A methionine on a helix of the target lies under several greasy side chains of the binder, and it is a good place to start reading this site. The target is a bacterial YCII-related domain-containing protein, and the binder is a minibinder of three helices. Every structure here is modelled, and every effect on binding is a computed score rather than a laboratory result.

Target sequence: MQYAVLIYESEQDFADRPGLMPAYAAYSRALAEAGHMAGGEALQPTHTATTVRLRHGERQVQDGPFPDSKEQLGGFFLIDVPDLDAALTWAARCPAAERCAVEVRPVLAMEVP

Starting binder sequence: SPIDEARLERLRRRLERVEREVAERAREHPQIQGFLAYAQELFQLLKNADESVSKSMIAAFAFMLKLTMTVIEPMA

Computed backbone of the complex, before any changes:
Amino acid sequence: MQYAVLIYESEQDFADRPGLMPAYAAYSRALAEAGHMAGGEALQPTHTATTVRLRHGERQVQDGPFPDSKEQLGGFFLIDVPDLDAALTWAARCPAAERCAVEVRPVLAMEVP
Amino acid sequence: SPIDEARLERLRRRLERVEREVAERAREHPQIQGFLAYAQELFQLLKNADESVSKSMIAAFAFMLKLTMTVIEPMA
């Protein structure tokens, strides 16, 4: 079953991210060796983000990420594991778990058997 | 069954492009050699990998190349 491991970062966490790249690489290696790595991306800093809405046919554009909070989406992994307990175990091993918020969410299945 | 040869060739080209970028910028980012070394290791394993394990290795390969490029490219 596939899960998203969503990493939320403060401004300071974004600033410190280069120092964590070796740990993220090691984490990715561990996932791959266990056969659990399904994907992942690191996003650009939040000042590069743009939020767009369409309301009554009118485009509303706002600089910055959504939601407007102290911790913002900074990146993610996609992992393929048996169940939620396994997903939580791997999420706790993510380098971000000690410093940032890590959210685990099941990925919606593309097909119904 | 083994990984498709056309896919292996595409992965090889991606690795070679990143290797060139690293070679041009390695003095600025010496720690990225570890990322690239792991991507190279994964590619060698993929050449003989069974389909059952190749999916995760391809995902890790792509991620390691992305991390390498993220460290060596200035932000736009």

That methionine is the target's Met21. In the starting model, the binder's Phe35, Leu67 and Val71 all pack against it. Nearby, the binder's Phe63 covers the target's Met37 and Phe77, while Ser56 hydrogen-bonds to the backbone of the target's His36 and Met37. At the edge, the binder's Glu41 forms a salt bridge with the target's Arg29. The site is therefore a greasy helical face beside a strand and a loop that offer polar partners. Each variant below is compared with the baseline, the best design so far.

## T70V

Problem: Residue 70 lies on the binder's third helix. T70V trades a hydroxyl for a methyl at nearly the same size. Should this variant be labelled gain, loss or neutral for predicted binding?

Solution: Neutral, by prediction, so the starting design remains the baseline. Neither Thr70 nor Val70 makes a steady contact with the target in these models. With no partner for the hydroxyl, its removal probably costs little.

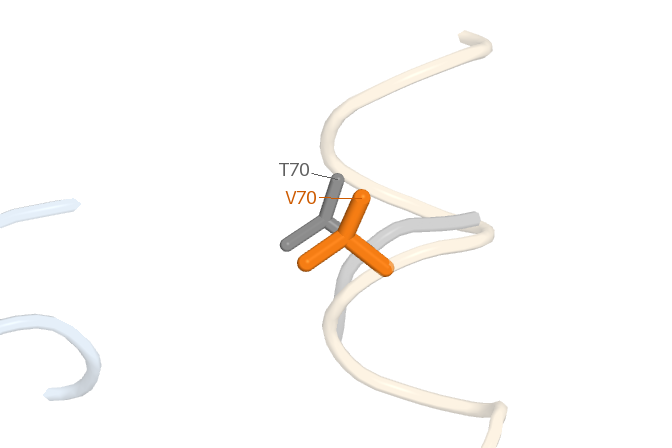
Close-up of T70V, with the old side chain in gray and the new one in orange; no target residue is close enough to be drawn. Only one of the repeated predictions is pictured each time, with dashes for its possible hydrogen bonds; the text counts only contacts that most of the models share.

## E16R + H29D + G34E

Problem: Three mutations arrive together: E16R on the first helix, H29D in the loop after it, and G34E on the second helix. All three change the binder's charge. Does this variant bind the target more tightly than the baseline?

Solution: No, predicted binding is essentially unchanged, and the baseline stays. None of the three positions steadily touches the target before or after mutation. Charges placed away from the interface probably have little to act on here, though a joint test cannot exclude small effects that cancel.

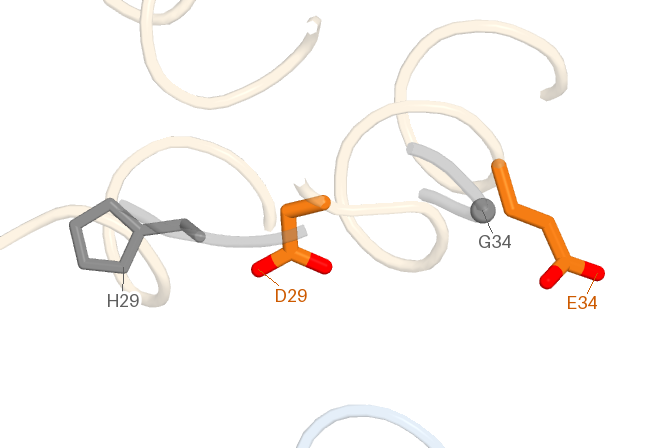
Close-up of G34E and H29D; no target residue is close enough to be drawn.

## F35W + S56W + F63N

Problem: F35W enlarges an aromatic side chain on helix 2. On helix 3, S56W replaces a small polar residue with a bulky one, and F63N replaces an aromatic with a polar amide. Is this variant worth synthesizing if the goal is tighter binding?

Solution: No, it is predicted to bind worse, and the baseline stays. Phe35 had packed on the target's Met21, Pro22 and Ala25. Ser56 had sat against Gly35 and Met37, and Phe63 had reached Ser28, Met37, Gly40, Glu41 and Phe77. The model of the variant is too uncertain to show what replaces those contacts. Losing the greasy Phe63 may contribute, but the three mutations cannot be separated.

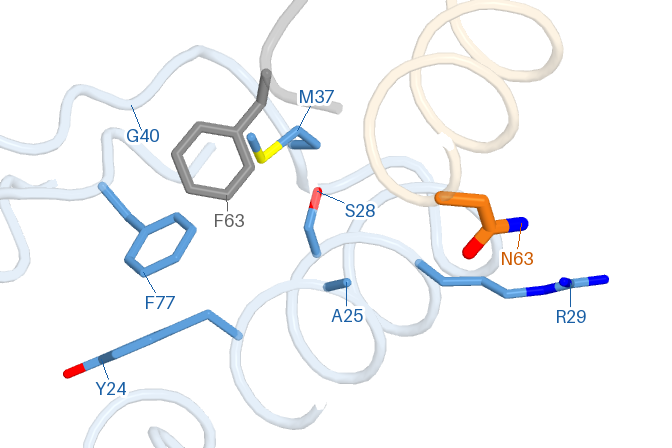
Close-up of F63N, with the variant laid onto the earlier design's pose, near the target's Tyr24, Ala25, Ser28, Arg29, Met37, Gly40 and Phe77.

## R27P

Problem: Residue 27 is in the loop between the binder's first two helices. R27P removes a long, charged side chain and introduces the stiffest of the amino acids. Does it undermine what the baseline already does well?

Solution: No, it is predicted to build on it, and R27P becomes part of the new baseline. Residue 27 touches nothing on the target in either model, so any benefit is indirect. Elsewhere, Ser56 gains packing on the target's Ala32 and a hydrogen bond to its backbone, and Ala60 now meets Ser28. Phe35 loses Pro22, and Phe63 loses Ser28. A stiffer loop might favor this arrangement, but the contacts do not prove it.

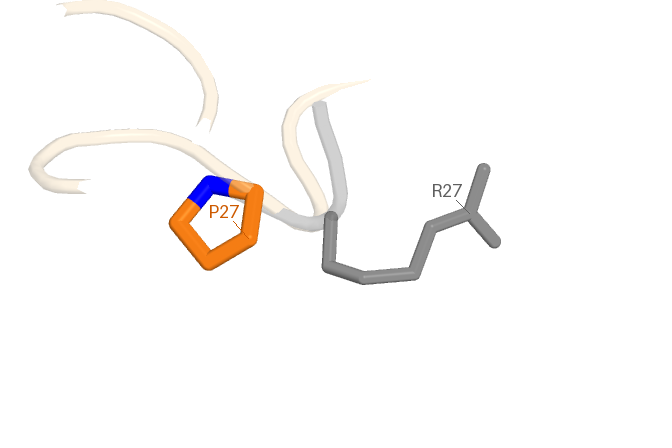
Close-up of R27P; no target residue is close enough to be drawn.

## I32V

Problem: Residue 32 sits near the start of the binder's second helix. I32V keeps the side chain greasy but shortens it by one carbon. Has predicted binding to the target improved over the baseline?

Solution: No, predicted binding has declined, and the R27P design remains the baseline. Ile32 packs on the target's Met21; Val32 makes no steady contact. Ser56 also loses its hydrogen bonds to the backbone of Ala32 and His36, although Phe35, Phe63 and Leu67 each pick up a contact. The shorter side chain probably fails to fill the space beside Met21.

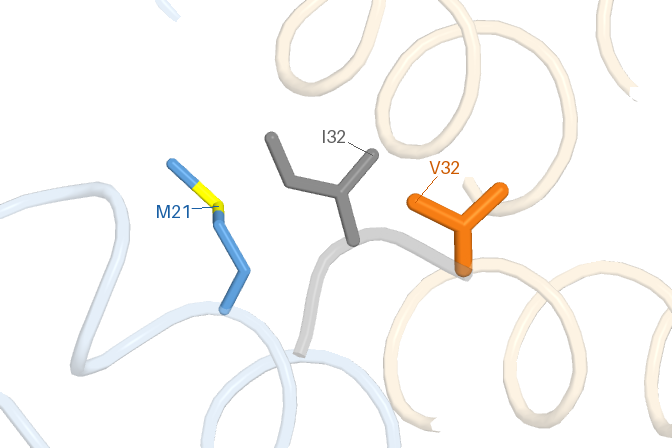
Close-up of I32V beside the target's Met21.

## E5Q

Problem: Residue 5 is on the binder's first helix. E5Q removes a negative charge while barely changing the side chain's size. Is the label gain, loss or neutral?

Solution: Neutral, as far as the prediction can tell; the baseline is kept. Neither Glu5 nor Gln5 steadily touches the target, so the lost charge probably had no close partner there.

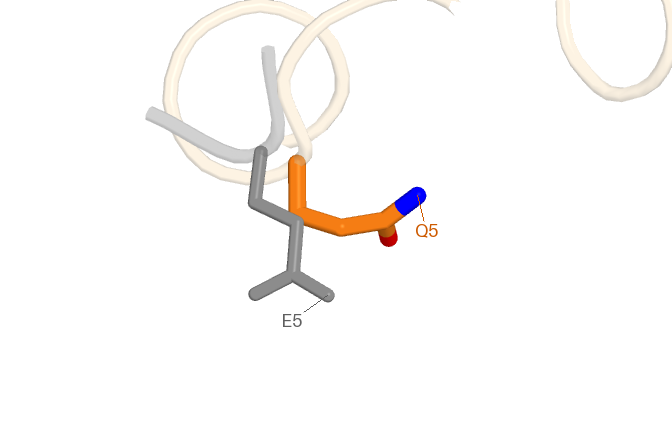
Close-up of E5Q; no target residue is close enough to be drawn.

## S56D

Problem: Residue 56 is on the binder's third helix. S56D swaps a small, neutral polar side chain for a larger, negatively charged one. Does the variant bind more tightly than the baseline?

Solution: No; predicted binding is weaker, and the baseline stays. Ser56 hydrogen-bonds to the backbone of the target's Leu31, Ala32, His36 and Met37. Asp56 keeps the bonds to His36 and Met37, and the packing on Ala32, Gly35 and Met37, but loses those to Leu31 and Ala32. New contacts from Leu67 and Thr68 to Met21 do not make up the difference. The added charge and size probably suit this tight polar spot less well.

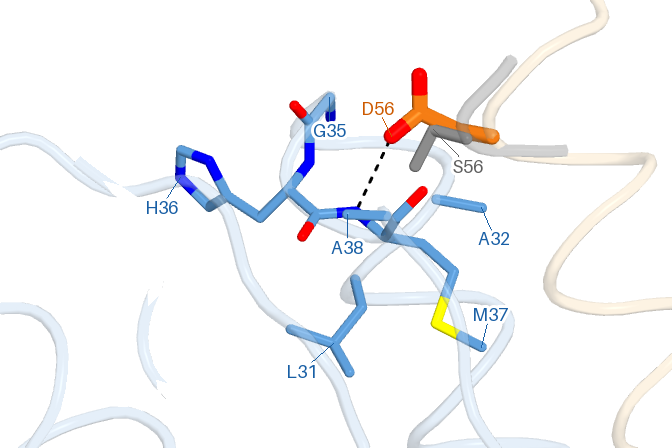
Close-up of S56D near the target's Leu31, Ala32, Gly35, His36, Met37 and Ala38.

## I32N

Problem: Back at residue 32 on helix 2, I32N puts a polar amide where the baseline has a greasy isoleucine. Is this variant worth making in pursuit of tighter binding?

Solution: No, it probably binds worse, according to the prediction, and the baseline is unchanged. As with valine, the contact with the target's Met21 disappears. Ser56 loses its hydrogen bond to the backbone of Ala32, Ala60 loses Ser28, and Phe63 loses Ala42. Asparagine is both shorter and more polar than isoleucine, a poor match for a greasy neighbor.

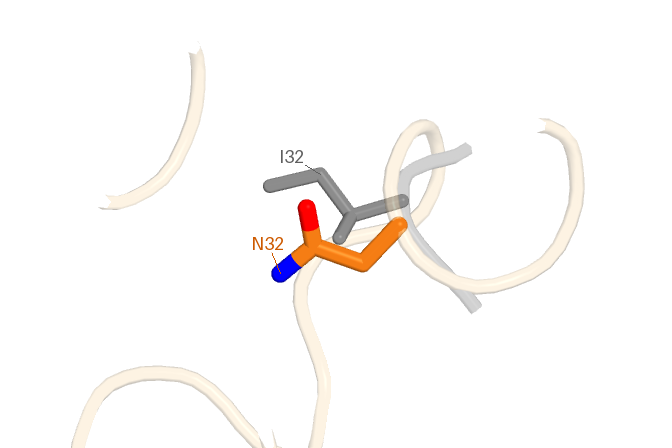
Close-up of I32N, with the old binder laid onto the new pose; no target residue is close enough to be drawn.

## A6G + T70V + P74N

Problem: A6G trims a side chain on helix 1. On helix 3, T70V returns, now on the R27P background, and P74N replaces a proline with a polar amide. Does the trio undermine the baseline's strengths?

Solution: No, it is predicted to improve on them, and all three mutations join the baseline. Residue 6 touches nothing on the target. Val70 keeps Thr70's packing on Ala42 and Gln44 but gives up its hydrogen bond to Arg17. Asn74 gains a hydrogen bond to Gln44 and packs on Pro45, where Pro74 had no steady contact. That new polar pairing may help, but no variant here isolates it.

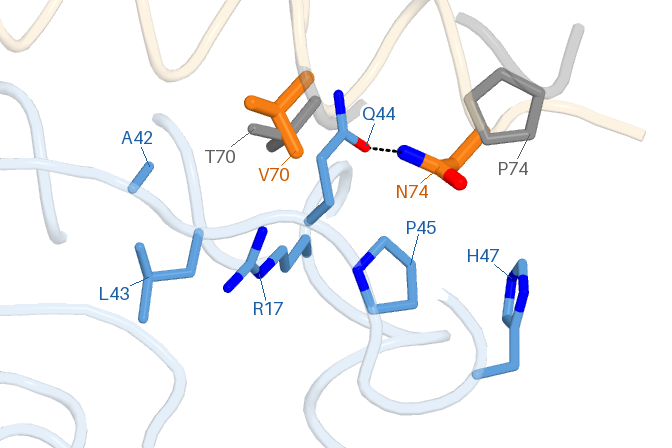
Close-up of T70V and P74N near the target's Arg17, Ala42, Leu43, Gln44, Pro45 and His47.

## A23E

Problem: Residue 23 is near the end of the binder's first helix. A23E turns a tiny side chain into a long, negatively charged one. Has predicted binding improved?

Solution: No, predicted binding is on a par, and the baseline stands. Neither Ala23 nor Glu23 has a steady contact with the target. The new charge probably sits too far from the interface to matter much.

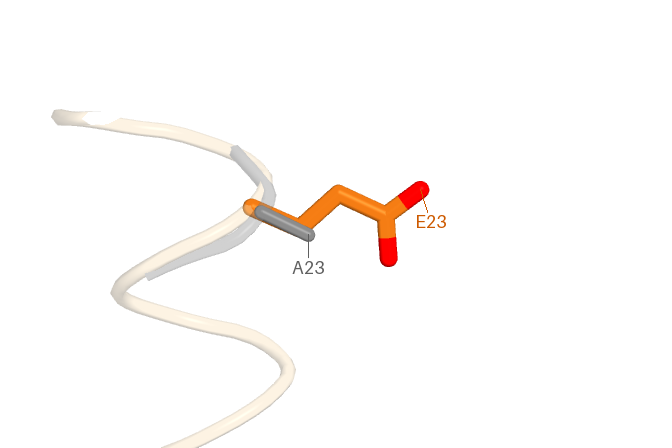
Close-up of A23E; no target residue is close enough to be drawn.

## V70Q

Problem: Residue 70 on helix 3 is now valine. V70Q makes it longer and polar. Gain, loss or neutral?

Solution: Loss, and a large one by prediction; Val70 stays in the baseline. Val70 packs on the target's Ala42 and Gln44, whereas Gln70 only grazes Arg17 and Ala42. Ser56 also loses its hydrogen bonds to the backbone of Leu31 and Ala32, despite a few new contacts from Phe35, Tyr38 and Phe63. The compact Thr and Val were both tolerated here, so glutamine's extra length is a likely part of the problem.

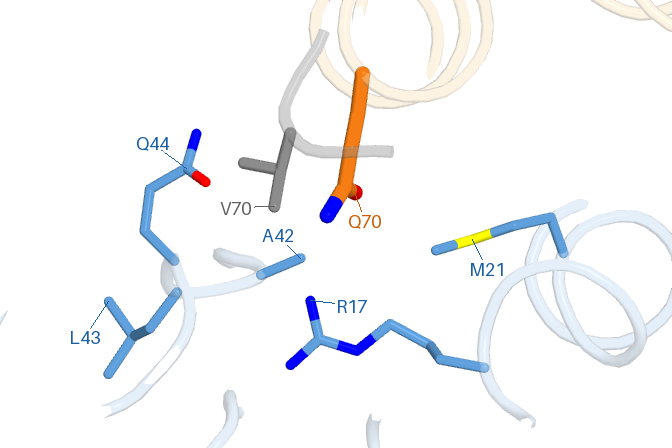
Close-up of V70Q near the target's Arg17, Met21, Ala42, Leu43 and Gln44.

## Y38W

Problem: Residue 38 is on the binder's second helix. Y38W exchanges one aromatic for a larger one. Does it bind more tightly than the baseline?

Solution: No, predicted binding is essentially unchanged, so Tyr38 stays. Tyr38 packs on the target's Ala25; Trp38 covers Ala25, Ala26 and Arg29. More contact does not translate into a better prediction. Both side chains are broad aromatics, which may be why the position accepts either.

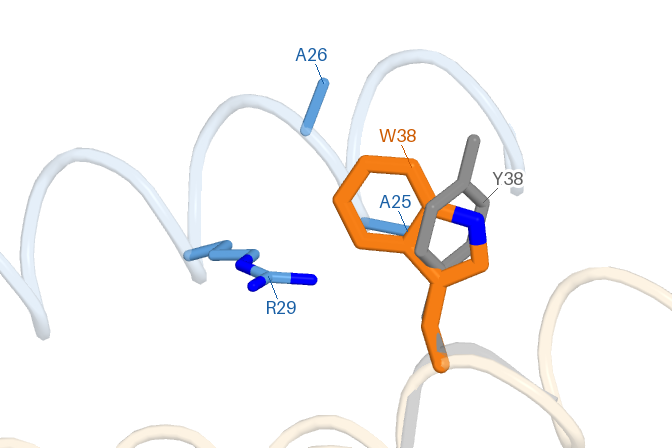
Close-up of Y38W near the target's Ala25, Ala26 and Arg29.

## F35Q + K66R + N74A

Problem: F35Q replaces an aromatic on helix 2 with a polar amide. On helix 3, K66R preserves positive charge, and N74A removes a polar group. Would this variant be worth synthesizing for tighter binding?

Solution: No, it is predicted to bind much worse, and the baseline stays. Phe35 packs on the target's Met21, Tyr24 and Ala25; Lys66 forms a salt bridge with Glu41; Asn74 hydrogen-bonds to Gln44. The variant's placement is too uncertain to trace their replacements. Polar Gln35 is a plausible weak point on a greasy surface, but this test alone cannot assign the blame.

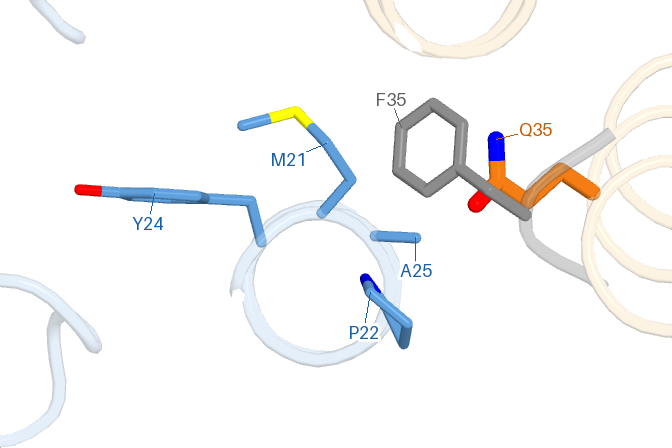
Close-up of F35Q near the target's Met21, Pro22, Tyr24 and Ala25.

## F35V + M64W + N74Y

Problem: F35V shrinks a greasy side chain on helix 2, while M64W and N74Y install large aromatics on helix 3. Does this combination undermine the baseline?

Solution: Yes, badly, according to the prediction, and the baseline is retained. Val35 keeps the target's Met21 but loses Tyr24 and Ala25. Trp64 reaches Met21, Tyr24 and Ala25 but gives up Ser28. Tyr74 packs on Pro18 and Pro45 without Asn74's hydrogen bond to Gln44. Added bulk does not rescue the design, and the share of each mutation is unknown.

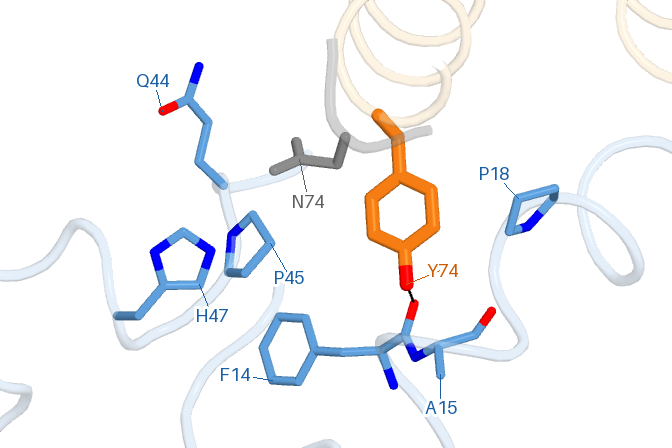
Close-up of N74Y near the target's Phe14, Ala15, Pro18, Gln44, Pro45 and His47.

## K47R

Problem: Residue 47 is on the binder's second helix. K47R changes the shape of the side chain but keeps its positive charge. Is predicted binding improved?

Solution: No, it is on a par with the baseline, which stays. Neither Lys47 nor Arg47 steadily touches the target. With the charge conserved and no partner nearby, little change is unsurprising.

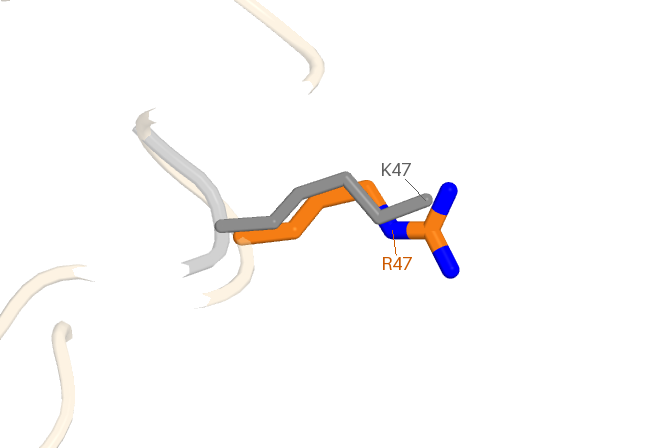
Close-up of K47R; no target residue is close enough to be drawn.

## A76V

Problem: Residue 76 is the binder's last, in the tail after helix 3. A76V adds a little greasy bulk. Gain, loss or neutral?

Solution: Gain, and a large one by prediction, so A76V enters the baseline. Yet neither Ala76 nor Val76 steadily touches the target. Elsewhere, Phe35 gains Pro18, Met64 gains Tyr24 and Leu67 gains Met21. In exchange, Phe35 and Tyr38 lose Ala25, and Glu41 loses its salt bridge with Arg29. These shifts do not clearly explain so large an effect.

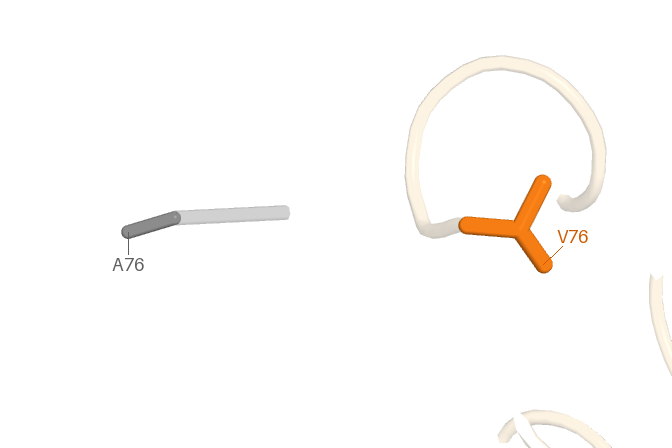
Close-up of A76V, with the old binder laid onto the new pose; no target residue is close enough to be drawn.

## F35Q

Problem: F35Q returns, this time alone, replacing the aromatic on helix 2 with a polar amide. Does this variant bind more tightly than the baseline?

Solution: No; predicted binding is far weaker, and Phe35 stays. In the baseline it packs on the target's Pro18 and Met21. The variant gives no dependable pose, so its new contacts cannot be read. A polar side chain probably pays a price for facing this greasy patch, and here no other mutation shares the blame.

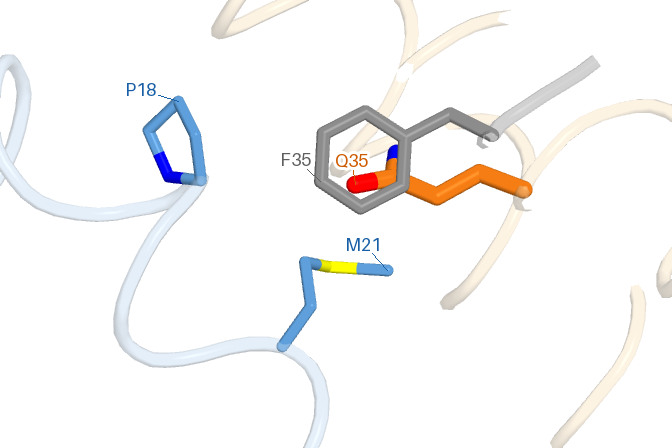
Close-up of F35Q, with the variant laid onto the earlier design's pose, near the target's Pro18 and Met21.

## The best design

The best design overall is the A76V variant, which carries R27P, A6G, T70V, P74N and A76V together. It is predicted to bind far better than the starting design.

Final binder sequence: SPIDEGRLERLRRRLERVEREVAERAPEHPQIQGFLAYAQELFQLLKNADESVSKSMIAAFAFMLKLTMVVIENMV

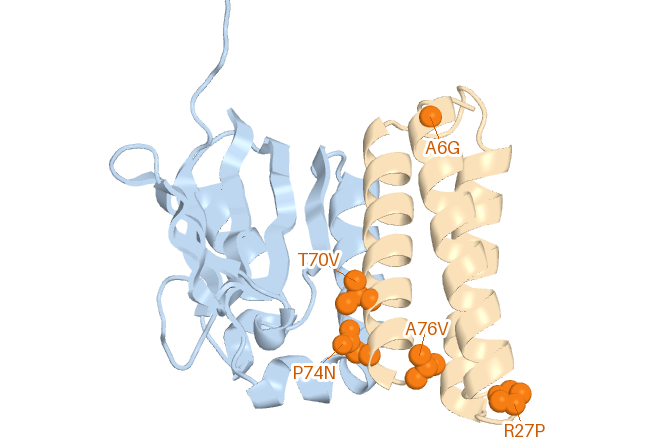
The whole final complex, with the target in pale blue, the binder in pale orange, and the side chains that differ from the start as orange spheres.

## What this target wants from a binder

The predictions favor a greasy surface against the target's Pro18, Met21 and Tyr24. Keep Phe35 aromatic: glutamine alone is predicted to be very costly. Keep isoleucine at 32, since both valine and asparagine score worse.

At 56, favor a small, neutral serine beside the backbone of the target's His36 and Met37; aspartate is predicted to weaken binding. At 70, favor a compact side chain such as valine or threonine, and avoid glutamine. Position 38 accepts tyrosine or tryptophan.

Asn74 pairs with the target's Gln44, and Lys66 with Glu41. Both look worth keeping, but neither was tested alone. The same caution covers Phe63, which packs on the target's Met37 and Phe77.

Finally, look beyond direct contacts. Mutations at 5, 23 and 47 change little, yet R27P and A76V improve the prediction without touching the target.